# Mutating a minibinder against a Nevskia thioredoxin family protein

The target was a thioredoxin family protein from Nevskia.

Target sequence: MSETLNETFNEVIPEVDTAELKAMIADHRMPLLVEYMADHCVWCQRLEPVLAATMDKFSTRVQLVKIDVELHPDAKPTDTPRSIPTIALYRNGRLIMTKSGMMQPQQLESFLKHWLDPANEGLN

Starting binder sequence: GEKELVKELILLNLEIIKDNKGLFKSKEEMKKVLFHQVSIEMKIELRIKSLEEAKEYVIKKGYKEEMEELFEELMNQ

Here is the predicted structure of the unmutated complex.
Amino acid sequence: MSETLNETFNEVIPEVDTAELKAMIADHRMPLLVEYMADHCVWCQRLEPVLAATMDKFSTRVQLVKIDVELHPDAKPTDTPRSIPTIALYRNGRLIMTKSGMMQPQQLESFLKHWLDPANEGLN
Amino acid sequence: GEKELVKELILLNLEIIKDNKGLFKSKEEMKKVLFHQVSIEMKIELRIKSLEEAKEYVIKKGYKEEMEELFEELMNQ
Repeated sequence: MSETLNETFNEVIPEVDTAELKAMIADHRMPLLVEYMADHCVWCQRLEPVLAATMDKFSTRVQLVKIDVELHPDAKPTDTPRSIPTIALYRNGRLIMTKSGMMQPQQLESFLKHWLDPANEGLN
Repeated sequence: GEKELVKELILLNLEIIKDNKGLFKSKEEMKKVLFHQVSIEMKIELRIKSLEEAKEYVIKKGYKEEMEELFEELMNQ
């Protein structure tokens, strides 16, 4: 049976569809971190706990969602690496930076600290 | 083209496997994960309907043989 959890540092990353993703990108109230993933992707399964745990430090500054690129093949931006997982940071409706592959917690923290800074323009 | 993309995908996944060797019980398991992961990535890129069809495509094009060849070159012999 399901149990009610008080609070976990390992909450499930919300999964969105293409329409929800577009709406969240267009919502300029908070930066958006998107994981482009697939359900059976081995590296995605290993990265997601790292993403969830890191959000304990960043949840007031950035939202995290994931989207399944098998179900939504055109969701991933065309100028990003083709591999999965890929994380992408959006600010004010614009793609700022991506990173693909496995990440350790420190790498993800450094990525977020750097690219959440408005002075850093990211991808042209 | 597709051959360059496939090689890039193979090399990226081999690097991840090499950096995470402790997660695997054998070289056979490593090869299965390599084949599986590259097949998923090719499925997405080529819009193939199912993973099983993507695996068949990867085999038919000789990419699984290329994976095994690069595995032996880079994961040590």

Binding was never measured, and every structure and effect described here is a computed prediction.

## I16N

Ile16, in the binder's first helix, rested against target Trp43. Changing it to asparagine was predicted to stabilize the complex, and this mutant became the template for further mutations.

Asn16 still touched Trp43, reached target Gly101 and Met102, and hydrogen-bonded to the Met102 backbone. Binder Asn20 also gained a hydrogen bond to target Gln104, and binder Phe24 met Trp43. The amide probably helped by pairing with a backbone group, which isoleucine's side chain cannot do.

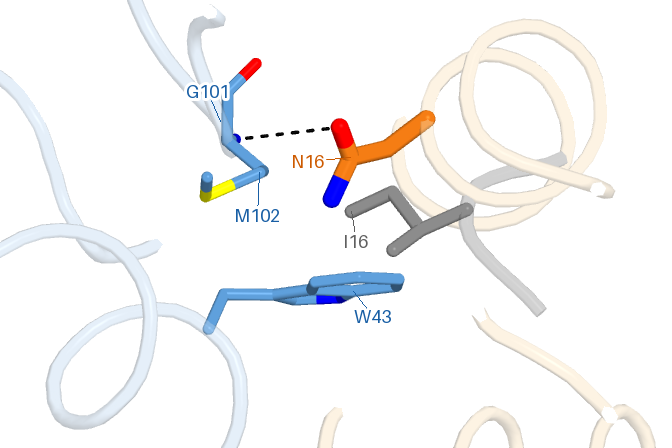
I16N, with the old side chain in gray, the new one in orange, and target Trp43, Gly101 and Met102 in blue. Throughout, dashed lines are the polar contacts of just the one model drawn; the text counts only contacts that most of the models share.

## E41M

In the binder's second helix, Glu41 touched target Ser83 and hydrogen-bonded to the backbone of target Ile84. Methionine here was predicted to destabilize the complex, so the template was kept.

Met41 lay against both residues without the hydrogen bond. Binder Leu23 and Ile44 lost contact with target Arg46 and Val69, respectively, and binder Glu45 lost its salt bridge to target Arg82. Nonpolar contact apparently could not repay these losses.

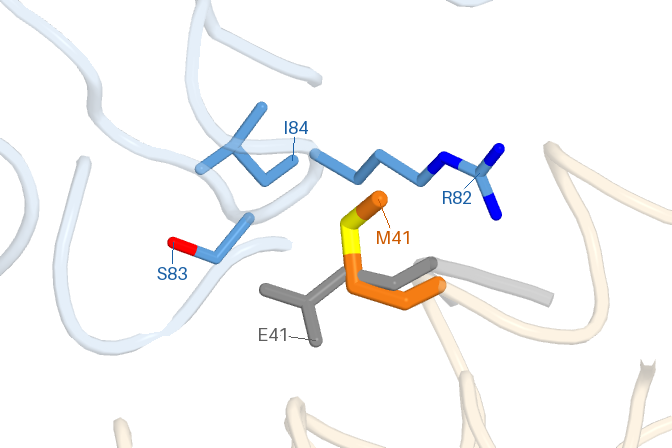
E41M beside target Arg82, Ser83 and Ile84.

## N16I/H36V

This mutant replaced binder Asn16 and the second helix's His36, which hydrogen-bonded to the backbones of target Met102 and His40, respectively. The pair was predicted to destabilize the complex greatly and was dropped.

Ile16 touched only target Trp43 and Gly101, while Val36 found no lasting partner. Losing both backbone bonds was the likely cause, though the share due to H36V was not isolated.

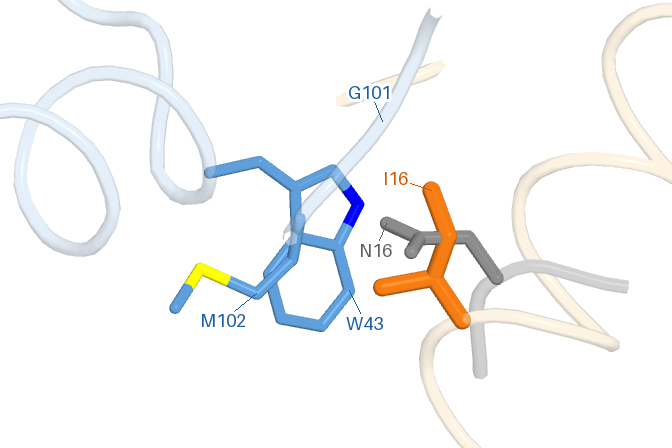
N16I with target Trp43, Gly101 and Met102.

## L12E/N16M

In the binder's first helix, Leu12 grazed target Ser83, while Asn16 contacted target Trp43, Gly101 and Met102. Mutating both left predicted stability about the same, and the template stayed.

Glu12 hydrogen-bonded to Ser83, whereas Met16 kept Trp43 and Gly101 but gave up the bond to Met102. One polar contact may have offset the loss of the other.

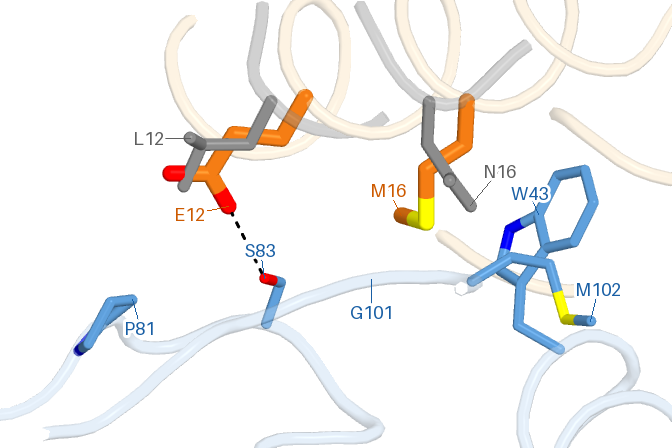
L12E/N16M among target Trp43, Pro81, Ser83, Gly101 and Met102.

## I40L

Ile40, in the binder's second helix, leaned on target His40. Its isomer leucine was predicted to stabilize the complex and entered the template.

Leu40 lay against target Cys41 and Ile84 instead, although binder Gln37 lost its hydrogen bond to the Ile84 backbone. Leucine branches farther from the main chain, which may have suited this nonpolar patch, and it generally favors helices.

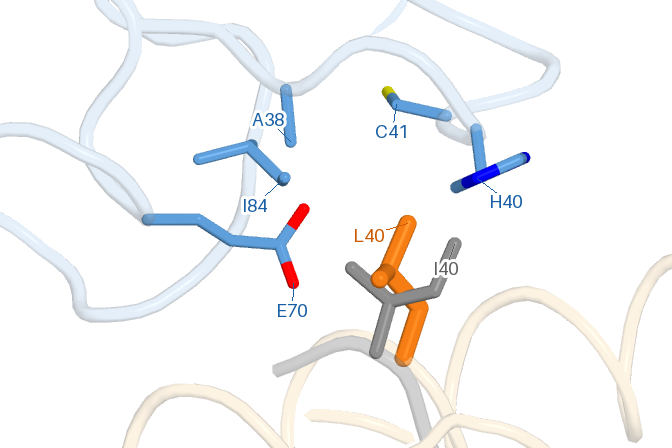
I40L near target Ala38, His40, Cys41, Glu70 and Ile84.

## L12A/L23E

Two leucines of the binder's first helix were replaced: Leu12, which touched target Ser83, and Leu23, which touched target Arg46. The prediction was a more stable complex, and both mutations were carried forward.

Glu23 formed a salt bridge with Arg46, Ala12 only brushed Ser83, and binder Leu40 lost target Ile84. Giving the arginine an opposite charge is a plausible explanation, but neither mutation was tested alone.

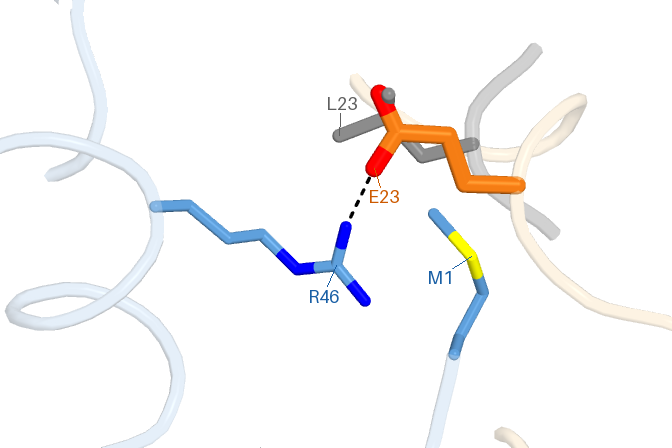
L23E with target Met1 and Arg46.

## M67A

Met67, in the binder's fourth helix, had no persistent contact with the target. Trimming it to alanine was predicted to destabilize the complex severely, so methionine stayed.

Ala67 made no steady contact either, and binder Gln37 lost its packing against target Val42. The contacts hardly explain so large an effect; Met67 may support the binder's own fold.

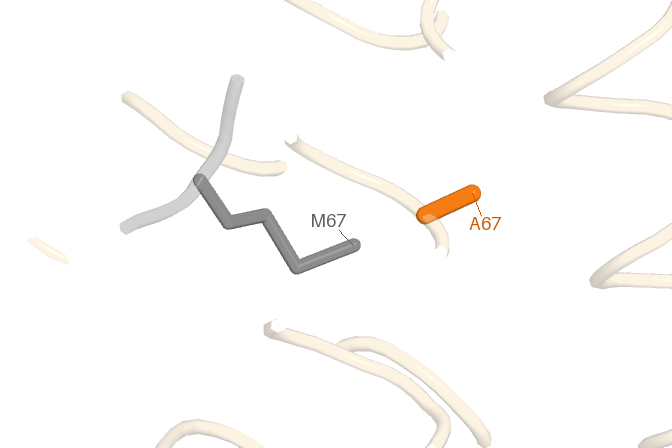
M67A, with the old binder laid onto the new pose and no target residue close enough to draw.

## L9H/E23V

In the binder's first helix, Leu9 lay against target Arg82 and Ser83, and Glu23 paired with target Arg46. Together, the mutations were predicted to destabilize the complex and were not kept.

His9 retained only Arg82, and Val23 skimmed target Arg46 and Gln104. Binder Glu29 took over the salt bridge, and binder Asn16 and Asn20 gained contacts. These gains apparently fell short of offsetting a poorer fit at one or both mutated sites.

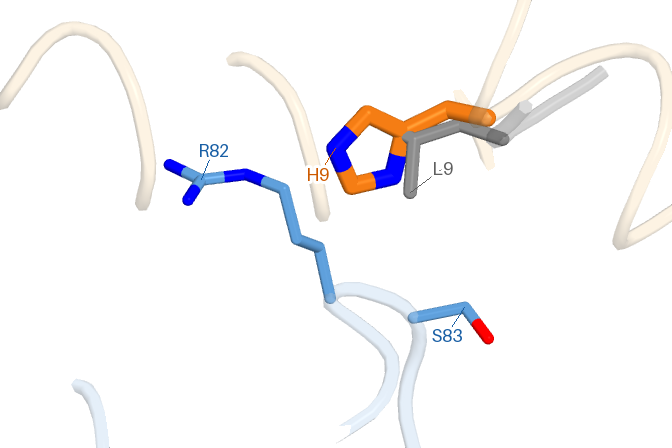
L9H next to target Arg82 and Ser83.

## E41Q

Binder Glu41 now touched target Ser83 and Ile84 and bonded to the latter's backbone. Glutamine, its neutral counterpart, was predicted to destabilize the complex strongly, leaving the template unchanged.

Gln41 preserved all these contacts, so they do not explain the result. The missing negative charge may have mattered, although neutral methionine had cost less in an earlier template.

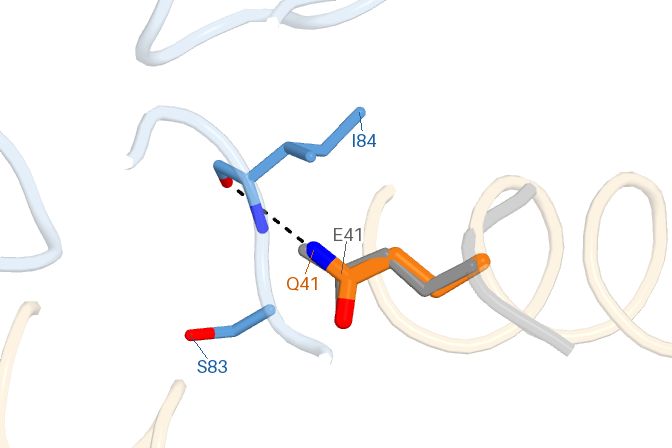
E41Q against target Ser83 and Ile84.

## E41D

Aspartate kept the charge of binder Glu41 but shortened its reach toward target Ser83 and Ile84. This mutation was predicted to destabilize the complex and was set aside.

Asp41 held Ser83 and the backbone hydrogen bond but no longer packed against Ile84, which binder Ile44 now touched. Side-chain length seemed to matter even with the charge intact.

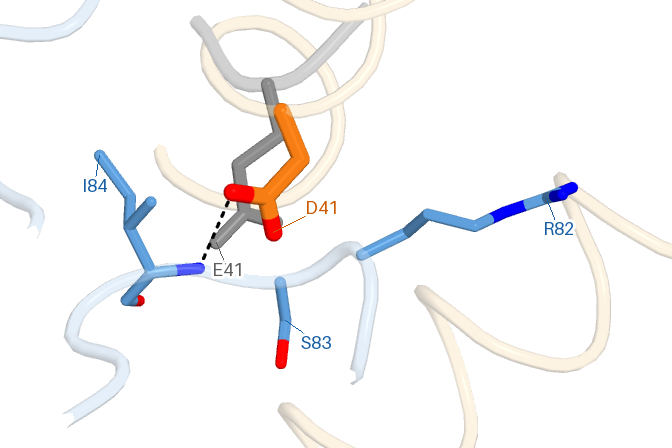
E41D alongside target Arg82, Ser83 and Ile84.

## E41K

Lysine reversed the charge of binder Glu41, the partner of target Ser83 and Ile84. A large destabilization was predicted, and glutamate remained.

Lys41 switched to target Arg82, bonding to its backbone, and came close to target Lys76. Binder Leu9, Val33 and Glu45 each lost packing. Repulsion between the lysines and loss of the Ile84 bond probably both contributed.

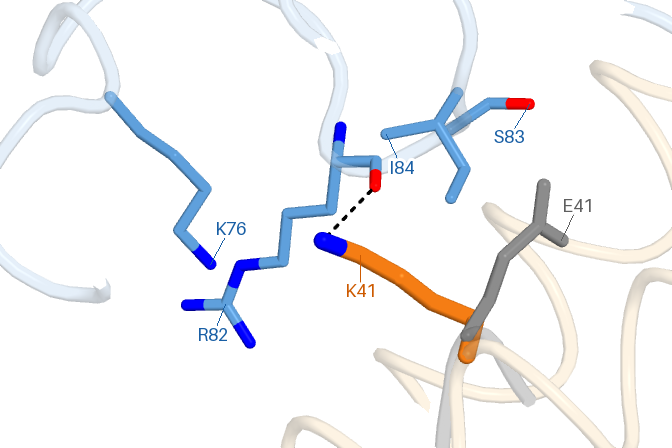
E41K with target Lys76, Arg82, Ser83 and Ile84.

## A12G/E29R

Binder Ala12 lightly touched target Ser83, and Glu29, in the binder's second helix, had no regular target partner. The double mutation was predicted to destabilize the complex sharply and was discarded.

Neither new residue held a target contact, and the binder shifted its position. Glycine may have loosened the first helix, or arginine may have upset the local charge balance; this mutant could not separate the two.

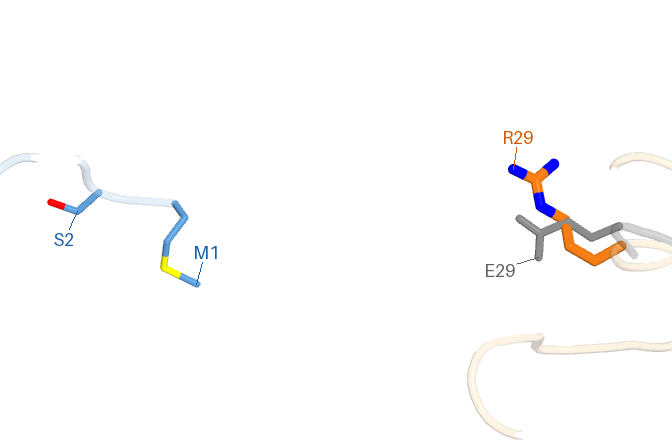
E29R near target Met1 and Ser2.

## E45I

Glu45, in the binder's second helix, lay along target Arg82 and formed a salt bridge with it. Isoleucine was predicted to destabilize the complex, so the template stood.

Ile45 still touched Arg82 but could not pair with its charge. That loss likely outweighed new contacts from binder Asn16 and His36 to target Gly101 and Val42.

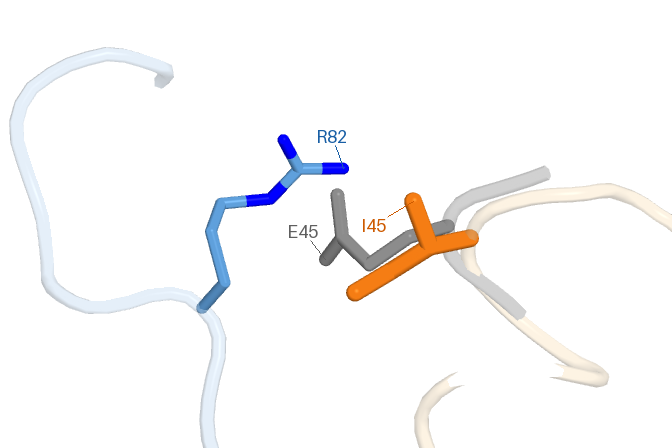
E45I beside target Arg82.

## E23Y/V33F

Aromatic rings replaced binder Glu23, the salt-bridge partner of target Arg46, and the second helix's Val33, which touched target Val42. The complex was predicted to be much less stable, and neither mutation was retained.

Tyr23 met Arg46 without a salt bridge. Phe33 reached target Val42 and Trp43, while binder Gln37 lost packing against target Cys41 and Val42 but regained its bond to target Ile84. Crowding, the lost charge or both may have been responsible.

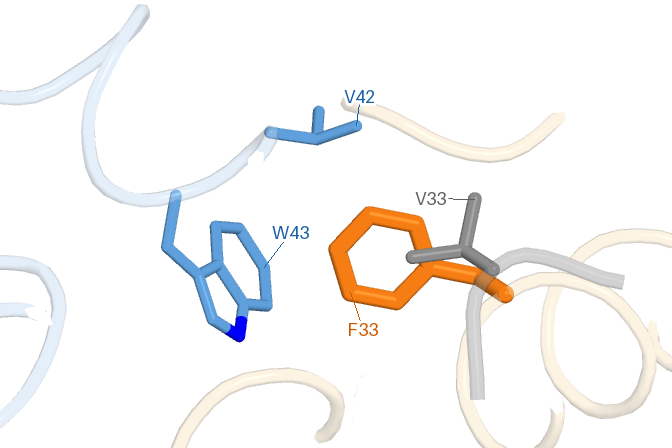
V33F with target Val42 and Trp43.

## E8Y/E23D

In the binder's first helix, Glu8 hydrogen-bonded to the backbone of target Arg82, and Glu23 paired with target Arg46. The mutations were predicted to leave stability essentially unchanged and were not adopted.

Tyr8 bonded to target Ser83 instead, and Asp23 maintained the salt bridge. This suggests that either acid can serve at binder position 23, although opposing effects could have cancelled.

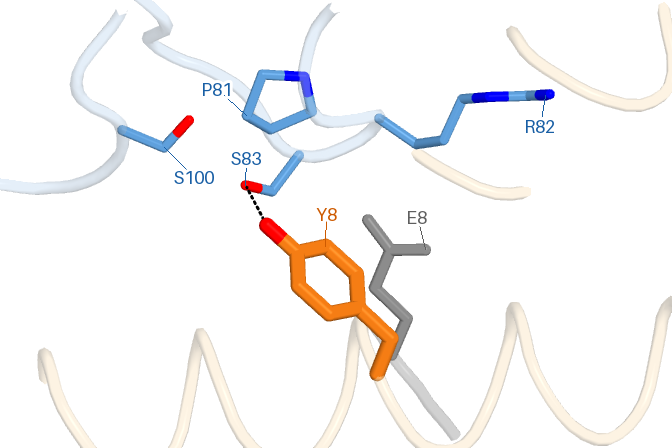
E8Y among target Pro81, Arg82, Ser83 and Ser100.

## Q37I/E45Y

Gln37, in the binder's second helix, nestled against target Cys41, Val42 and Trp43 and bonded to the Val42 backbone; binder Glu45 paired with target Arg82. Replacing both was predicted to destabilize the complex greatly, and the template was retained.

Ile37 kept only Trp43, and Tyr45 touched Arg82 without a salt bridge. Binder Val33 and Arg47 lost packing too. E45I alone had cost less, hinting that Gln37 mattered, though tyrosine might simply have fitted worse.

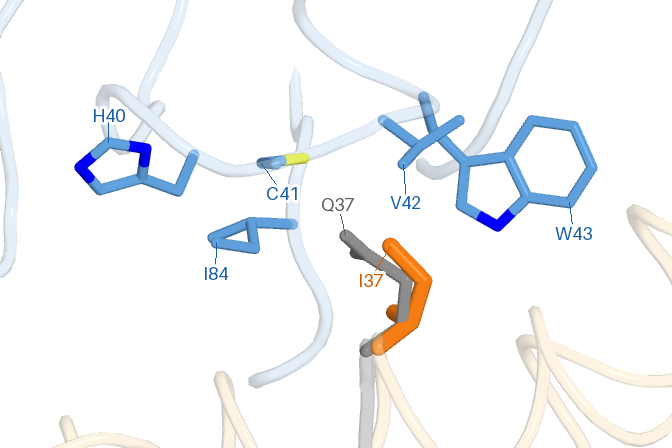
Q37I with target His40, Cys41, Val42, Trp43 and Ile84.

## G1N/E8D

Gly1, at the binder's amino terminus, had no lasting target contact, while binder Glu8 bonded to the backbone of target Arg82. These mutations were predicted to stabilize the complex, and the mutant became the template.

Neither Asn1 nor Asp8 engaged the target steadily, but binder Lys43 gained packing against target Glu70. The contacts offer no clear explanation, and the benefit may have been indirect.

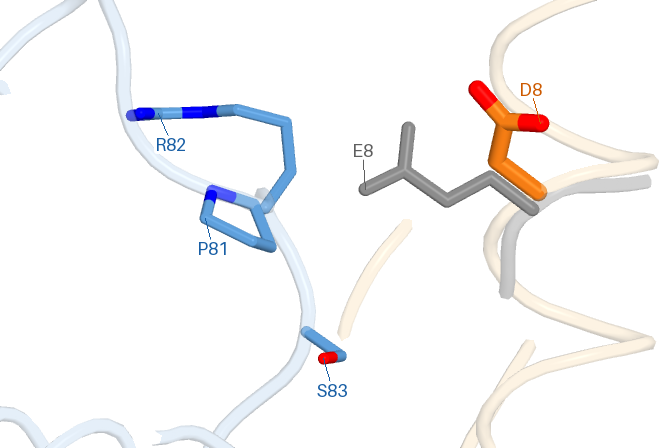
E8D near target Pro81, Arg82 and Ser83.

## I10V/K43A

Ile10, in the binder's first helix, had no regular target partner, whereas Lys43, in its second, formed a salt bridge with target Glu70. Shortening both was predicted to destabilize the complex severely, and the mutant was dropped.

Neither replacement held a target contact, and binder Gln37 and Leu40 rearranged their contacts. The lost salt bridge is a likely cause, but Val10 may also have weakened packing within the binder.

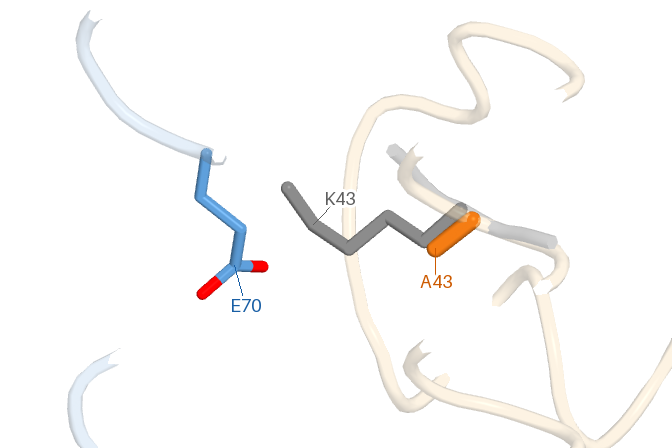
K43A beside target Glu70.

## G1N/E8D/L12A/I16N/L23E/I40L

The best design combined these mutations, which together were predicted to stabilize the complex greatly relative to the start. Its interface was modelled with confidence.

Final binder sequence: NEKELVKDLILANLENIKDNKGEFKSKEEMKKVLFHQVSLEMKIELRIKSLEEAKEYVIKKGYKEEMEELFEELMNQ

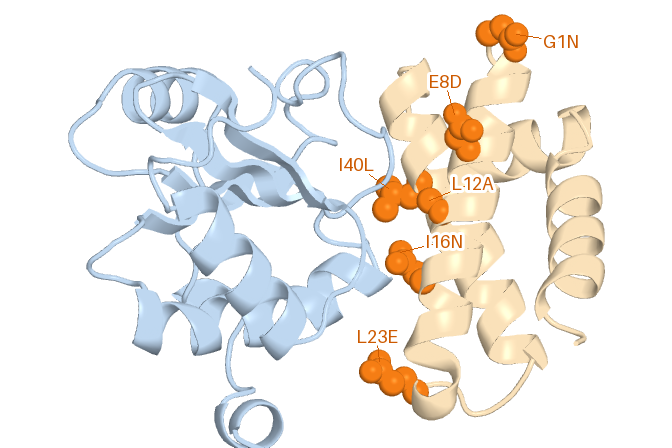
The final complex, with the target in pale blue, the binder in pale orange and the side chains that differ from the start as orange spheres.

## What this target wants from a binder

The predictions favored polar side chains that hydrogen-bond to the target's backbone: binder Asn16, His36, Gln37 and Glu41 reached target Met102, His40, Val42 and Ile84, respectively. Glutamate outperformed every alternative tried at binder position 41.

Nonpolar contacts surrounded these bonds. Binder Ile17 and Phe24 met target Trp43, which also hydrogen-bonded to binder Asn13. Binder Leu9 lay against target Arg82 and Ser83, binder Val33 touched target Val42, and leucine was preferred to isoleucine at binder position 40.

The favored design also matched charges, with acids at binder positions 23 and 45 facing target Arg46 and Arg82, and binder Lys43 and Arg47 facing target Glu70 and Asp74. Some of these roles rest only on paired mutations or modelled contacts.

The predictions generally disfavored trading backbone bonds or salt bridges for hydrophobic bulk. They also argued against lysine at binder position 41 and against trimming binder Met67, despite its lack of steady contact with the target.